Substitutions in a minibinder against the exodeoxyribonuclease 7 small subunit

The starting design is a 73-residue minibinder whose two helices lie along a largely helical target, the exodeoxyribonuclease 7 small subunit from Bacteroidota.

Target sequence: MNKVNDDLTYQQALEELENIVEALEDETIPVDELAIKVKRASDLIEFCQAKLTETDEEVKKILTYLEDKTKK

Starting design: QFFAKRKRKKKRLKAKFKRKRKQISKEKKRLGKLVTLIQKVLDQYAPQNEELNPLFAQLMELMEELSKKLQKK

Predicted complex (target, then binder):
């Protein structure tokens, strides 16, 4: 039921993701547990990617402002 | 003197934000490596569990979609 929510920070999501990947590398995980962990990892990666993209877009706007606005 | 100080401050701000973009790019690459690791795990499970191939195909498709998002500029 639980999706990645607003209380989750980027660093917390990354930490949970690293733990999931370590568990997956164990290679002894039952298949049903594997699917749950991969789906959770997918959600966490998507959350992290969205946060990085949002931040990058804001930084791009700032850089454009700093490079272009002296023309006016 | 004021003009030189403002120009140096603007240059430092540009450098700071350009470094931030580089950091973001590195973090996206890190996420991509984790996707690749997950794909390798799925590839190891699929041959051992052929009756579950539809599940592994679904999970691999999720990983491929994430990989595409992480490679976008």
């Amino acid at each position: 039921m639980n999706k990645v929510n607003d209380d989750l920070t980027y660093q917390q999501a990354l930490e949970e993701l690293e733990n999931i990947v370590e568990a997956l590398e164990d290679e002894t995980i039952p298949v049903d547990e594997l699917a749950i962990k991969v789906k959770r990892a997918s959600d966490l990666i998507e959350f992290c990617q969205a946060k990085l993209t949002e931040t990058d877009e804001e930084v791009k706007k700032i850089l454009t402002y700093l490079e272009d606005k002296t023309k006016k | 003197q004021f003009f030189a100080k403002r120009k140096r401050k603007k240059k430092r701000l540009k450098a700071k934000f350009k470094r931030k973009r580089k950091q973001i790019s590195k973090e996206k690459k890190r996420l991509g490596k984790l996707v690749t690791l997950i794909q390798k795990v799925l590839d190891q499970y699929a041959p051992q569990n052929e009756e579950l191939n539809p599940l592994f195909a679904q999970l691999m498709e999720l990983m491929e979609e994430l990989s595409k998002k992480l490679q976008k500029k």

The binder's long first helix runs from target L66, past target L52 and V21, to the loop at target I29. Its second helix returns along target A35, S42 and E46. All structures and binding effects here are computed, and only experiments could confirm them. Residues and positions belong to the binder unless marked as the target's.

1. Does K to L at position 28, with K to D at position 69, hurt binding? Prediction: No, it is essentially neutral. L28 still rests against target L52 but loses the lysine's hydrogen bond to target T53. D69 trades a salt bridge with target E46 for hydrogen bonds to target Q49 and T53. These changes may offset each other, and the starting design remains the running best.

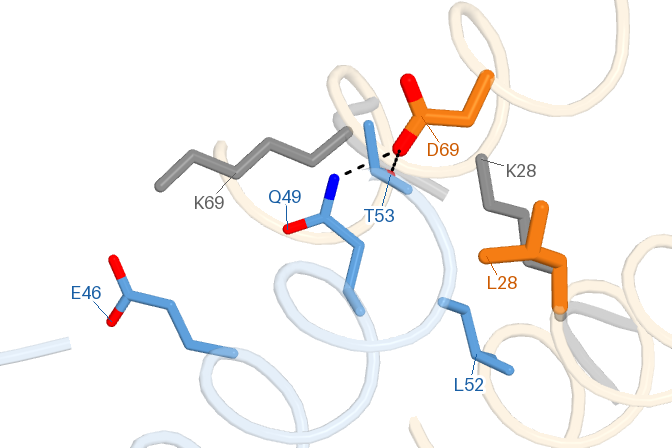
Positions 28 (K to L) and 69 (K to D), with old side chains gray, new ones orange, and target E46, Q49, L52 and T53 blue. Throughout, dashed lines are the polar contacts of just the one model drawn; only those that persist from model to model count as bonds in the text.

2. How is binding affected by F to D at position 17 and K to P at position 28? Prediction: Very negatively. F17 covers target V59, I62 and L63, and K28 reaches target L52 and T53. Neither replacement holds a lasting contact, and the binder shifts on the target. A charge facing a hydrophobic patch and a proline within a helix are both plausible causes.

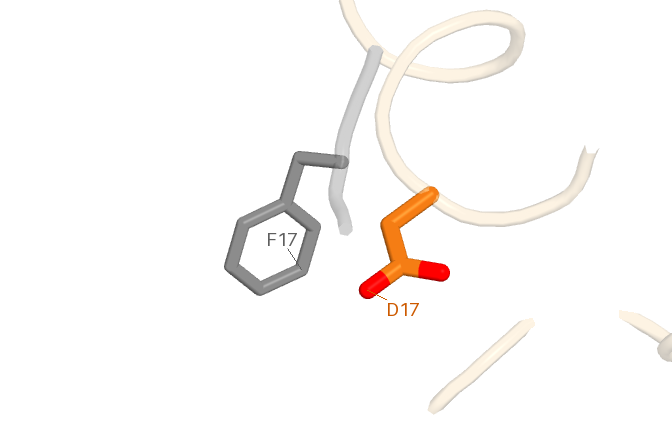
F to D at position 17, with the old binder overlaid on the new pose and no target residue near enough to draw.

3. Is the variant with Y to I at position 45 and F to L at position 56 a stronger or weaker binder than the running best? Prediction: Neither, about on par. I45 keeps target L34 but gives up target V31 and the hydrogen bond to the backbone of target I29. L56 only grazes target L34, where F56 sits against it. New contacts elsewhere, such as L59 with that same leucine, may compensate.

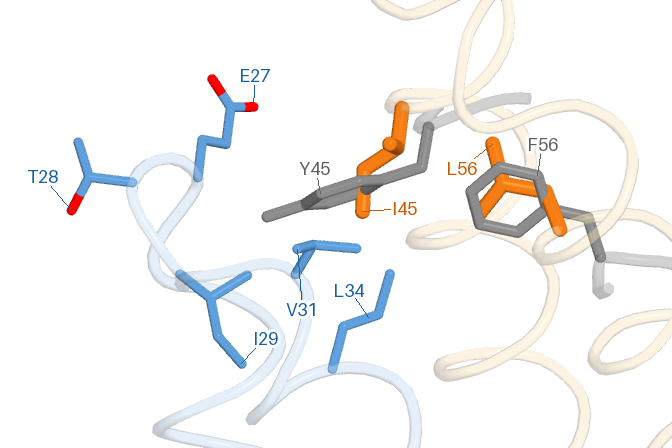
Y to I at position 45 and F to L at position 56, near target I29, V31 and L34.

4. Would E to D at position 27 and L to K at position 59 improve on the running best? Prediction: No, a setback. The shorter D27 loses the hydrogen bond to target Y10. K59 lets go of target A35 and brings a positive charge beside target V38 and K39, probably a poor setting for it. Either substitution could be responsible.

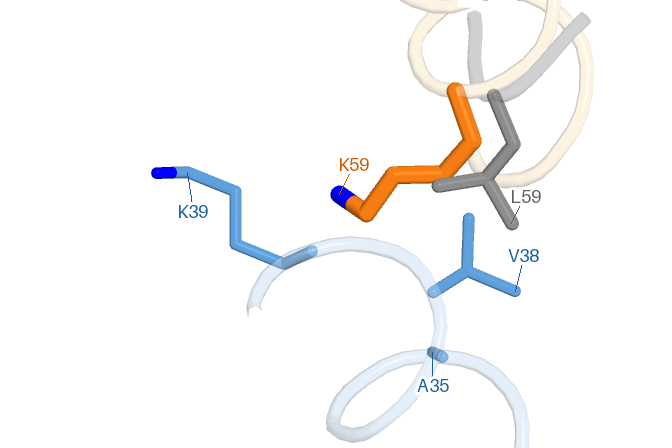
L to K at position 59, beside target A35, V38 and K39.

5. Is L to F at position 34, with V to I at position 41, harmful or helpful to the complex? Prediction: Neither; roughly neutral. F34 meets target L17, E18 and V21 just as leucine does, and I41 stays on target L24. Both sites seem to accept a larger hydrophobic side chain, although nearby Y45 loses contacts.

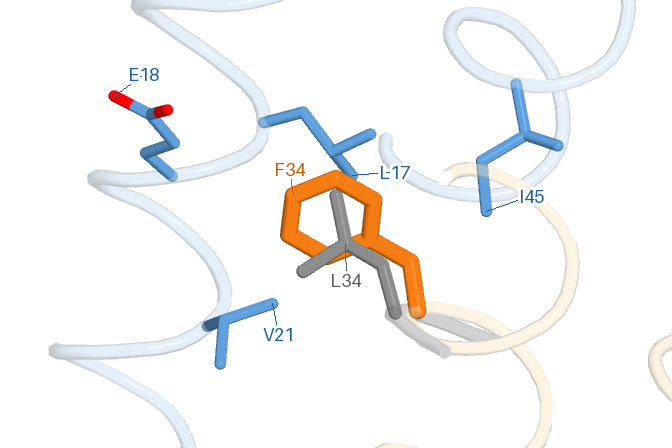
L to F at position 34, among target L17, E18, V21 and I45.

6. Do V to M at position 41 and N to I at position 49 hurt binding? Prediction: Yes, binding suffers. M41 reaches target E25 as well as L24, and I49, in the loop, closes on target V31. However, L34 and I38 both leave target V21, and Y45 changes backbone partners. That rearrangement may cost more than the local gains return.

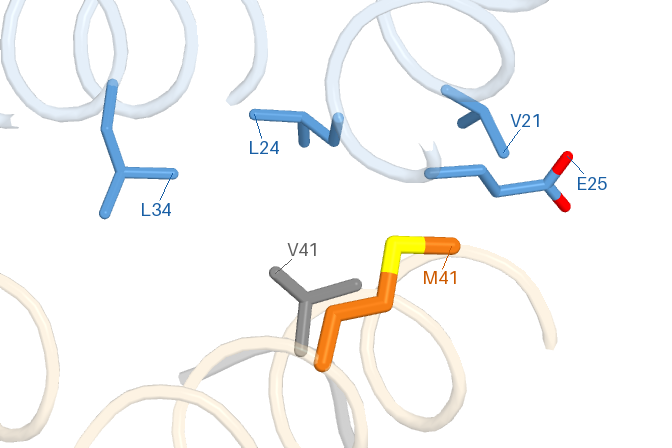
V to M at position 41, near target V21, L24, E25 and L34.

7. How does binding respond to L to I at position 13 and K to M at position 18? Prediction: It hardly changes. Either residue at position 13 merely brushes target L66. M18 retains target L63 but cannot form the salt bridge to target E67. K14 takes over that pairing, which may cover the loss.

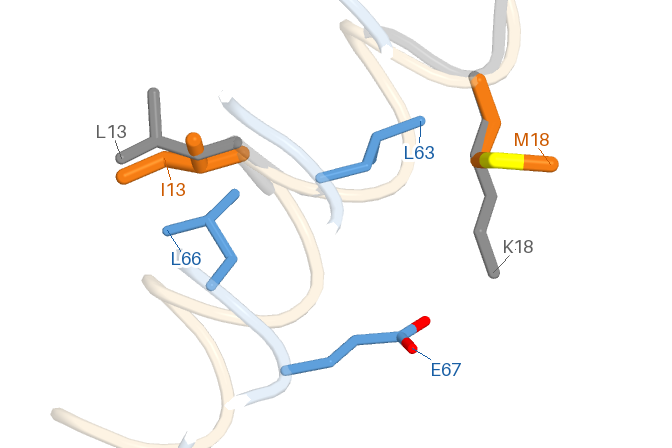
K to M at position 18 and L to I at position 13, with target L63, L66 and E67.

8. With L to I at position 31 and M to F at position 63, is the binder stronger or weaker? Prediction: Weaker. I31 keeps target C48 and exchanges target Q49 for I45. F63 spreads from target S42 onto target V38, A41 and I45, while K28 loses its hydrogen bond to target T53. The added contacts do not explain the decline, though the new shapes may fit less comfortably.

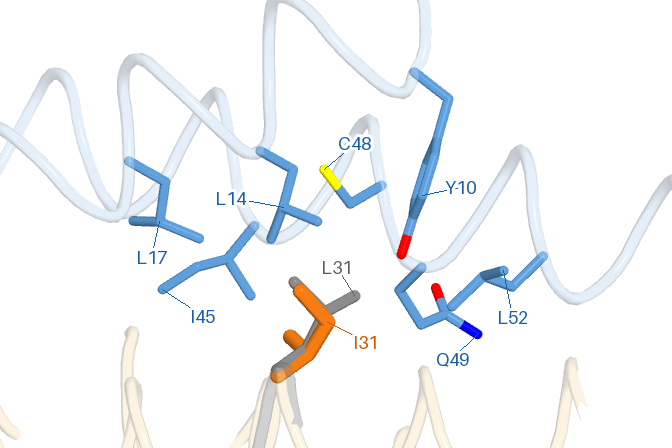
L to I at position 31, with surrounding target residues including I45, C48 and Q49.

9. Would adopting R to W at position 21 and N to V at position 49 give a better binder? Prediction: No, a large setback. W21 hydrogen-bonds to target D56, but arginine's salt bridge to it is gone, as is the contact with target L63. V49 settles against target V31, which L52 leaves. The lost charge pair is a reasonable suspect, yet both variants with a hydrophobic residue at position 49 fare worse, so the loop may share the blame.

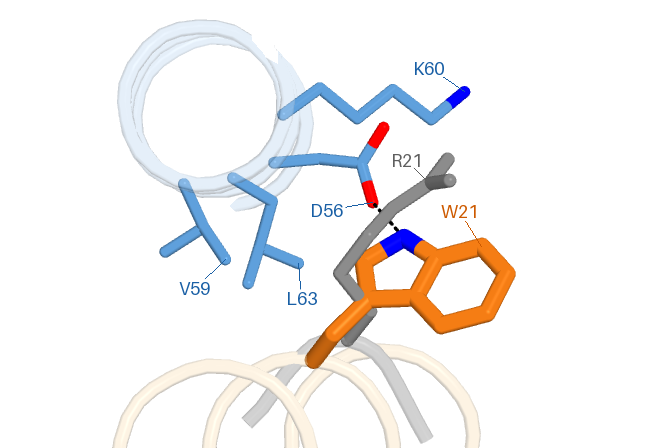
R to W at position 21, facing target D56, V59, K60 and L63.

10. Are L to I at position 42 and F to Y at position 56 helpful or harmful? Prediction: Harmful. I42 makes firmer contact with target V38, but Y56 comes away from target L34. Y45 also loses its backbone hydrogen bond, and L59 leaves target A35 and K39, suggesting a looser fit around the binder's turn.

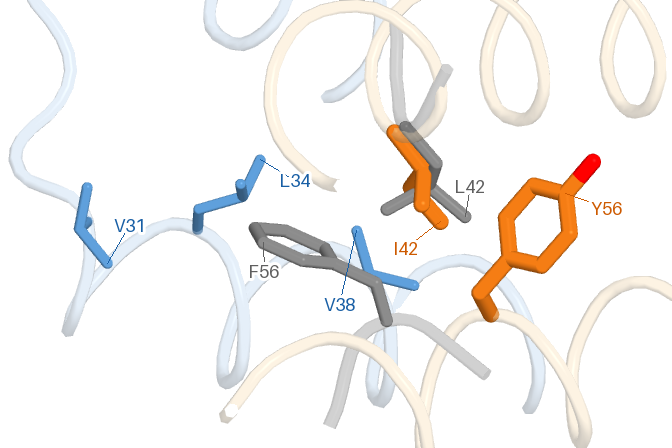
L to I at position 42 and F to Y at position 56, near target V31, L34 and V38.

11. Is there a binding penalty for K to L at position 14 and F to Y at position 17? Prediction: No, essentially none. L14 keeps target L66 while dropping target E67. Y17 covers target V59, I62 and L63 as phenylalanine does, so either aromatic ring appears to suit this patch.

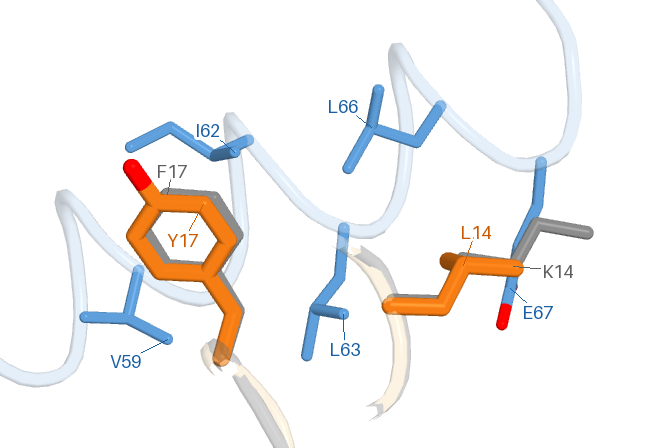
F to Y at position 17 and K to L at position 14, along target V59, I62, L63, L66 and E67.

12. How do L to R at position 37 and K to S at position 69 affect binding? Prediction: Positively. R37 preserves leucine's contact with target V21 and adds a salt bridge to target E25. S69 gives up the bridge to target E46 and only skims target Q49 and T53. Arginine's long stem and charged tip plausibly suit a hydrophobic edge bordered by acid, though its effect is not isolated. Both substitutions are carried into the new running best.

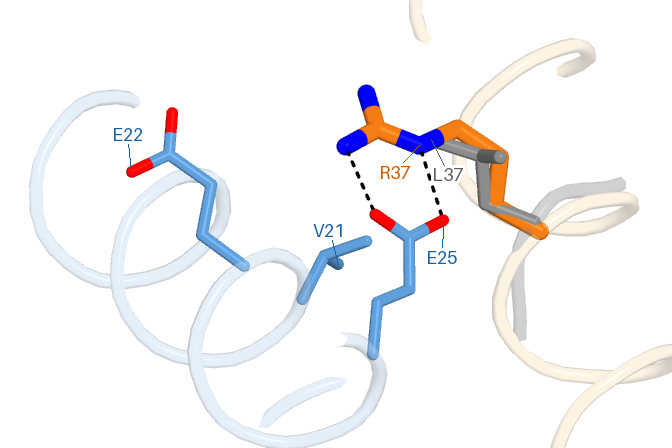
L to R at position 37, beside target V21, E22 and E25.

13. Is the variant with Q to R at position 58 and E to S at position 65 stronger or weaker than that running best? Prediction: Stronger. R58 keeps glutamine's contact with target S42 and forms salt bridges to target D43 and E46. S65 hydrogen-bonds through backbone and side chain to target Q49, which the glutamate scarcely reaches. Both may contribute, and both are carried forward.

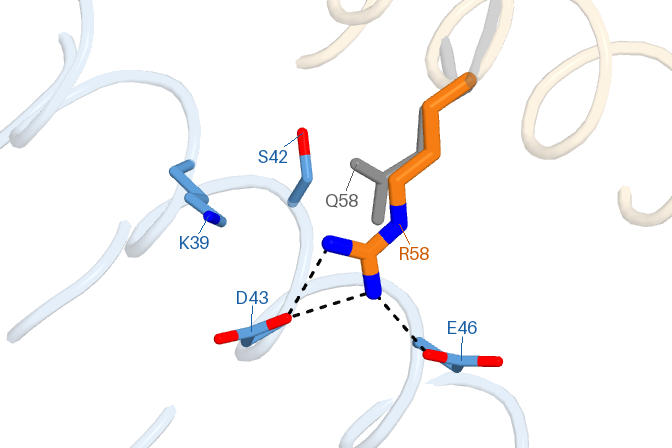
Q to R at position 58, with target K39, S42, D43 and E46.

14. Would R to K at position 30 and V to A at position 35 be an improvement? Prediction: No, a lateral change. K30 reproduces arginine's contact with target L14 and its salt bridge to target E18, so either positive residue seems to serve. The smaller A35 largely withdraws from target I45 at no evident cost. The running best stands.

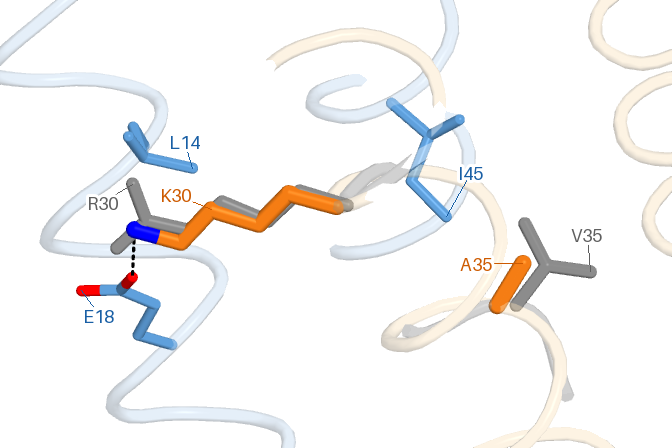
R to K at position 30 and V to A at position 35, near target L14, E18 and I45.

15. Do K to R at position 10 and K to F at position 28 harm or help the complex? Prediction: Neither; roughly neutral. R10 keeps target L66 and adds target K69, while F28 keeps target L52 and adds target Q49. As with leucine earlier, position 28 appears tolerant of side chains that still reach target L52. Neither substitution is kept.

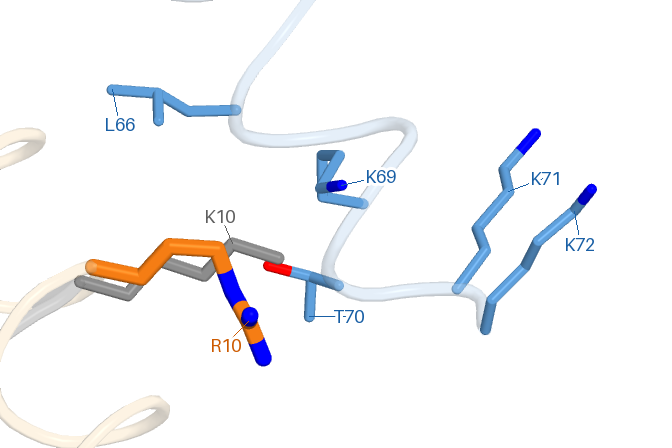
K to R at position 10, near target L66, K69 and T70.

16. Do L to M at position 34 and R to E at position 58 hurt binding? Prediction: Yes, binding suffers. M34 holds target L17 and E18 but loses target V21. E58 pairs with target K39 in place of arginine's bridges to target D43 and E46. Reversing the charge beside two acids is a likely cost, and the reduced hydrophobic contact may add to it.

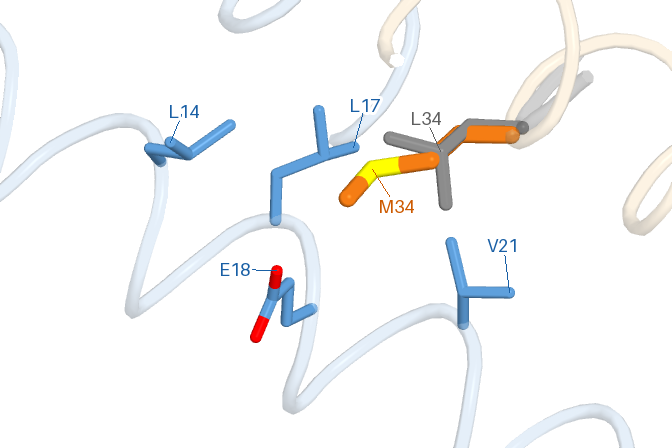
L to M at position 34, among target L14, L17, E18 and V21.

The overall best is variant 13, which carries L to R at position 37, Q to R at position 58, E to S at position 65 and K to S at position 69. It is predicted to bind better than the starting design, and its interface is modelled with confidence.

Final design: QFFAKRKRKKKRLKAKFKRKRKQISKEKKRLGKLVTRIQKVLDQYAPQNEELNPLFARLMELMESLSKSLQKK

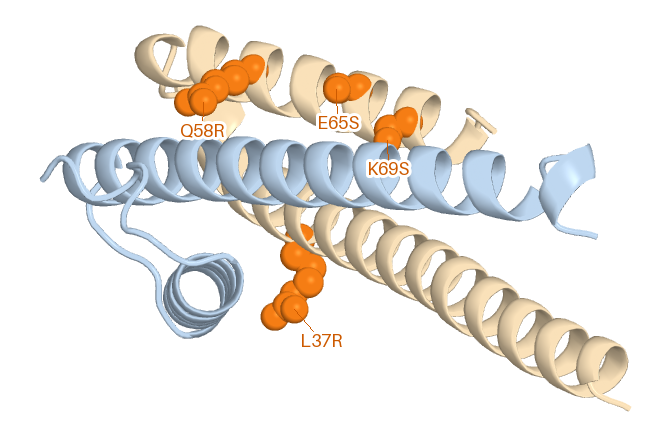
The whole final complex, with the target pale blue, the binder pale orange and the substituted side chains as orange spheres.

What, then, does this target want? The predictions favor a long hydrophobic face on the first helix: an aromatic ring at position 17, nonpolar side chains at positions 31, 34, 38, 41 and 42, and contact with target V21 maintained. In the best design, the second helix continues that face with L52, L55, L62 and L66.

Alongside it, they favor positive residues opposite the target's acids: position 21 for target D56, position 30 for target E18, position 37 for target E25, and position 58 for target D43 and E46. E27, Y45 and S65 supply hydrogen bonds, though the one from Y45 appears dispensable.

Because the substitutions come in pairs, the warnings are inferences. The predictions argue against acids at positions 17 and 58, proline within the first helix, tryptophan at position 21, lysine at position 59 and a hydrophobic residue at position 49. They also give little reason to add bulk simply to touch more of the target.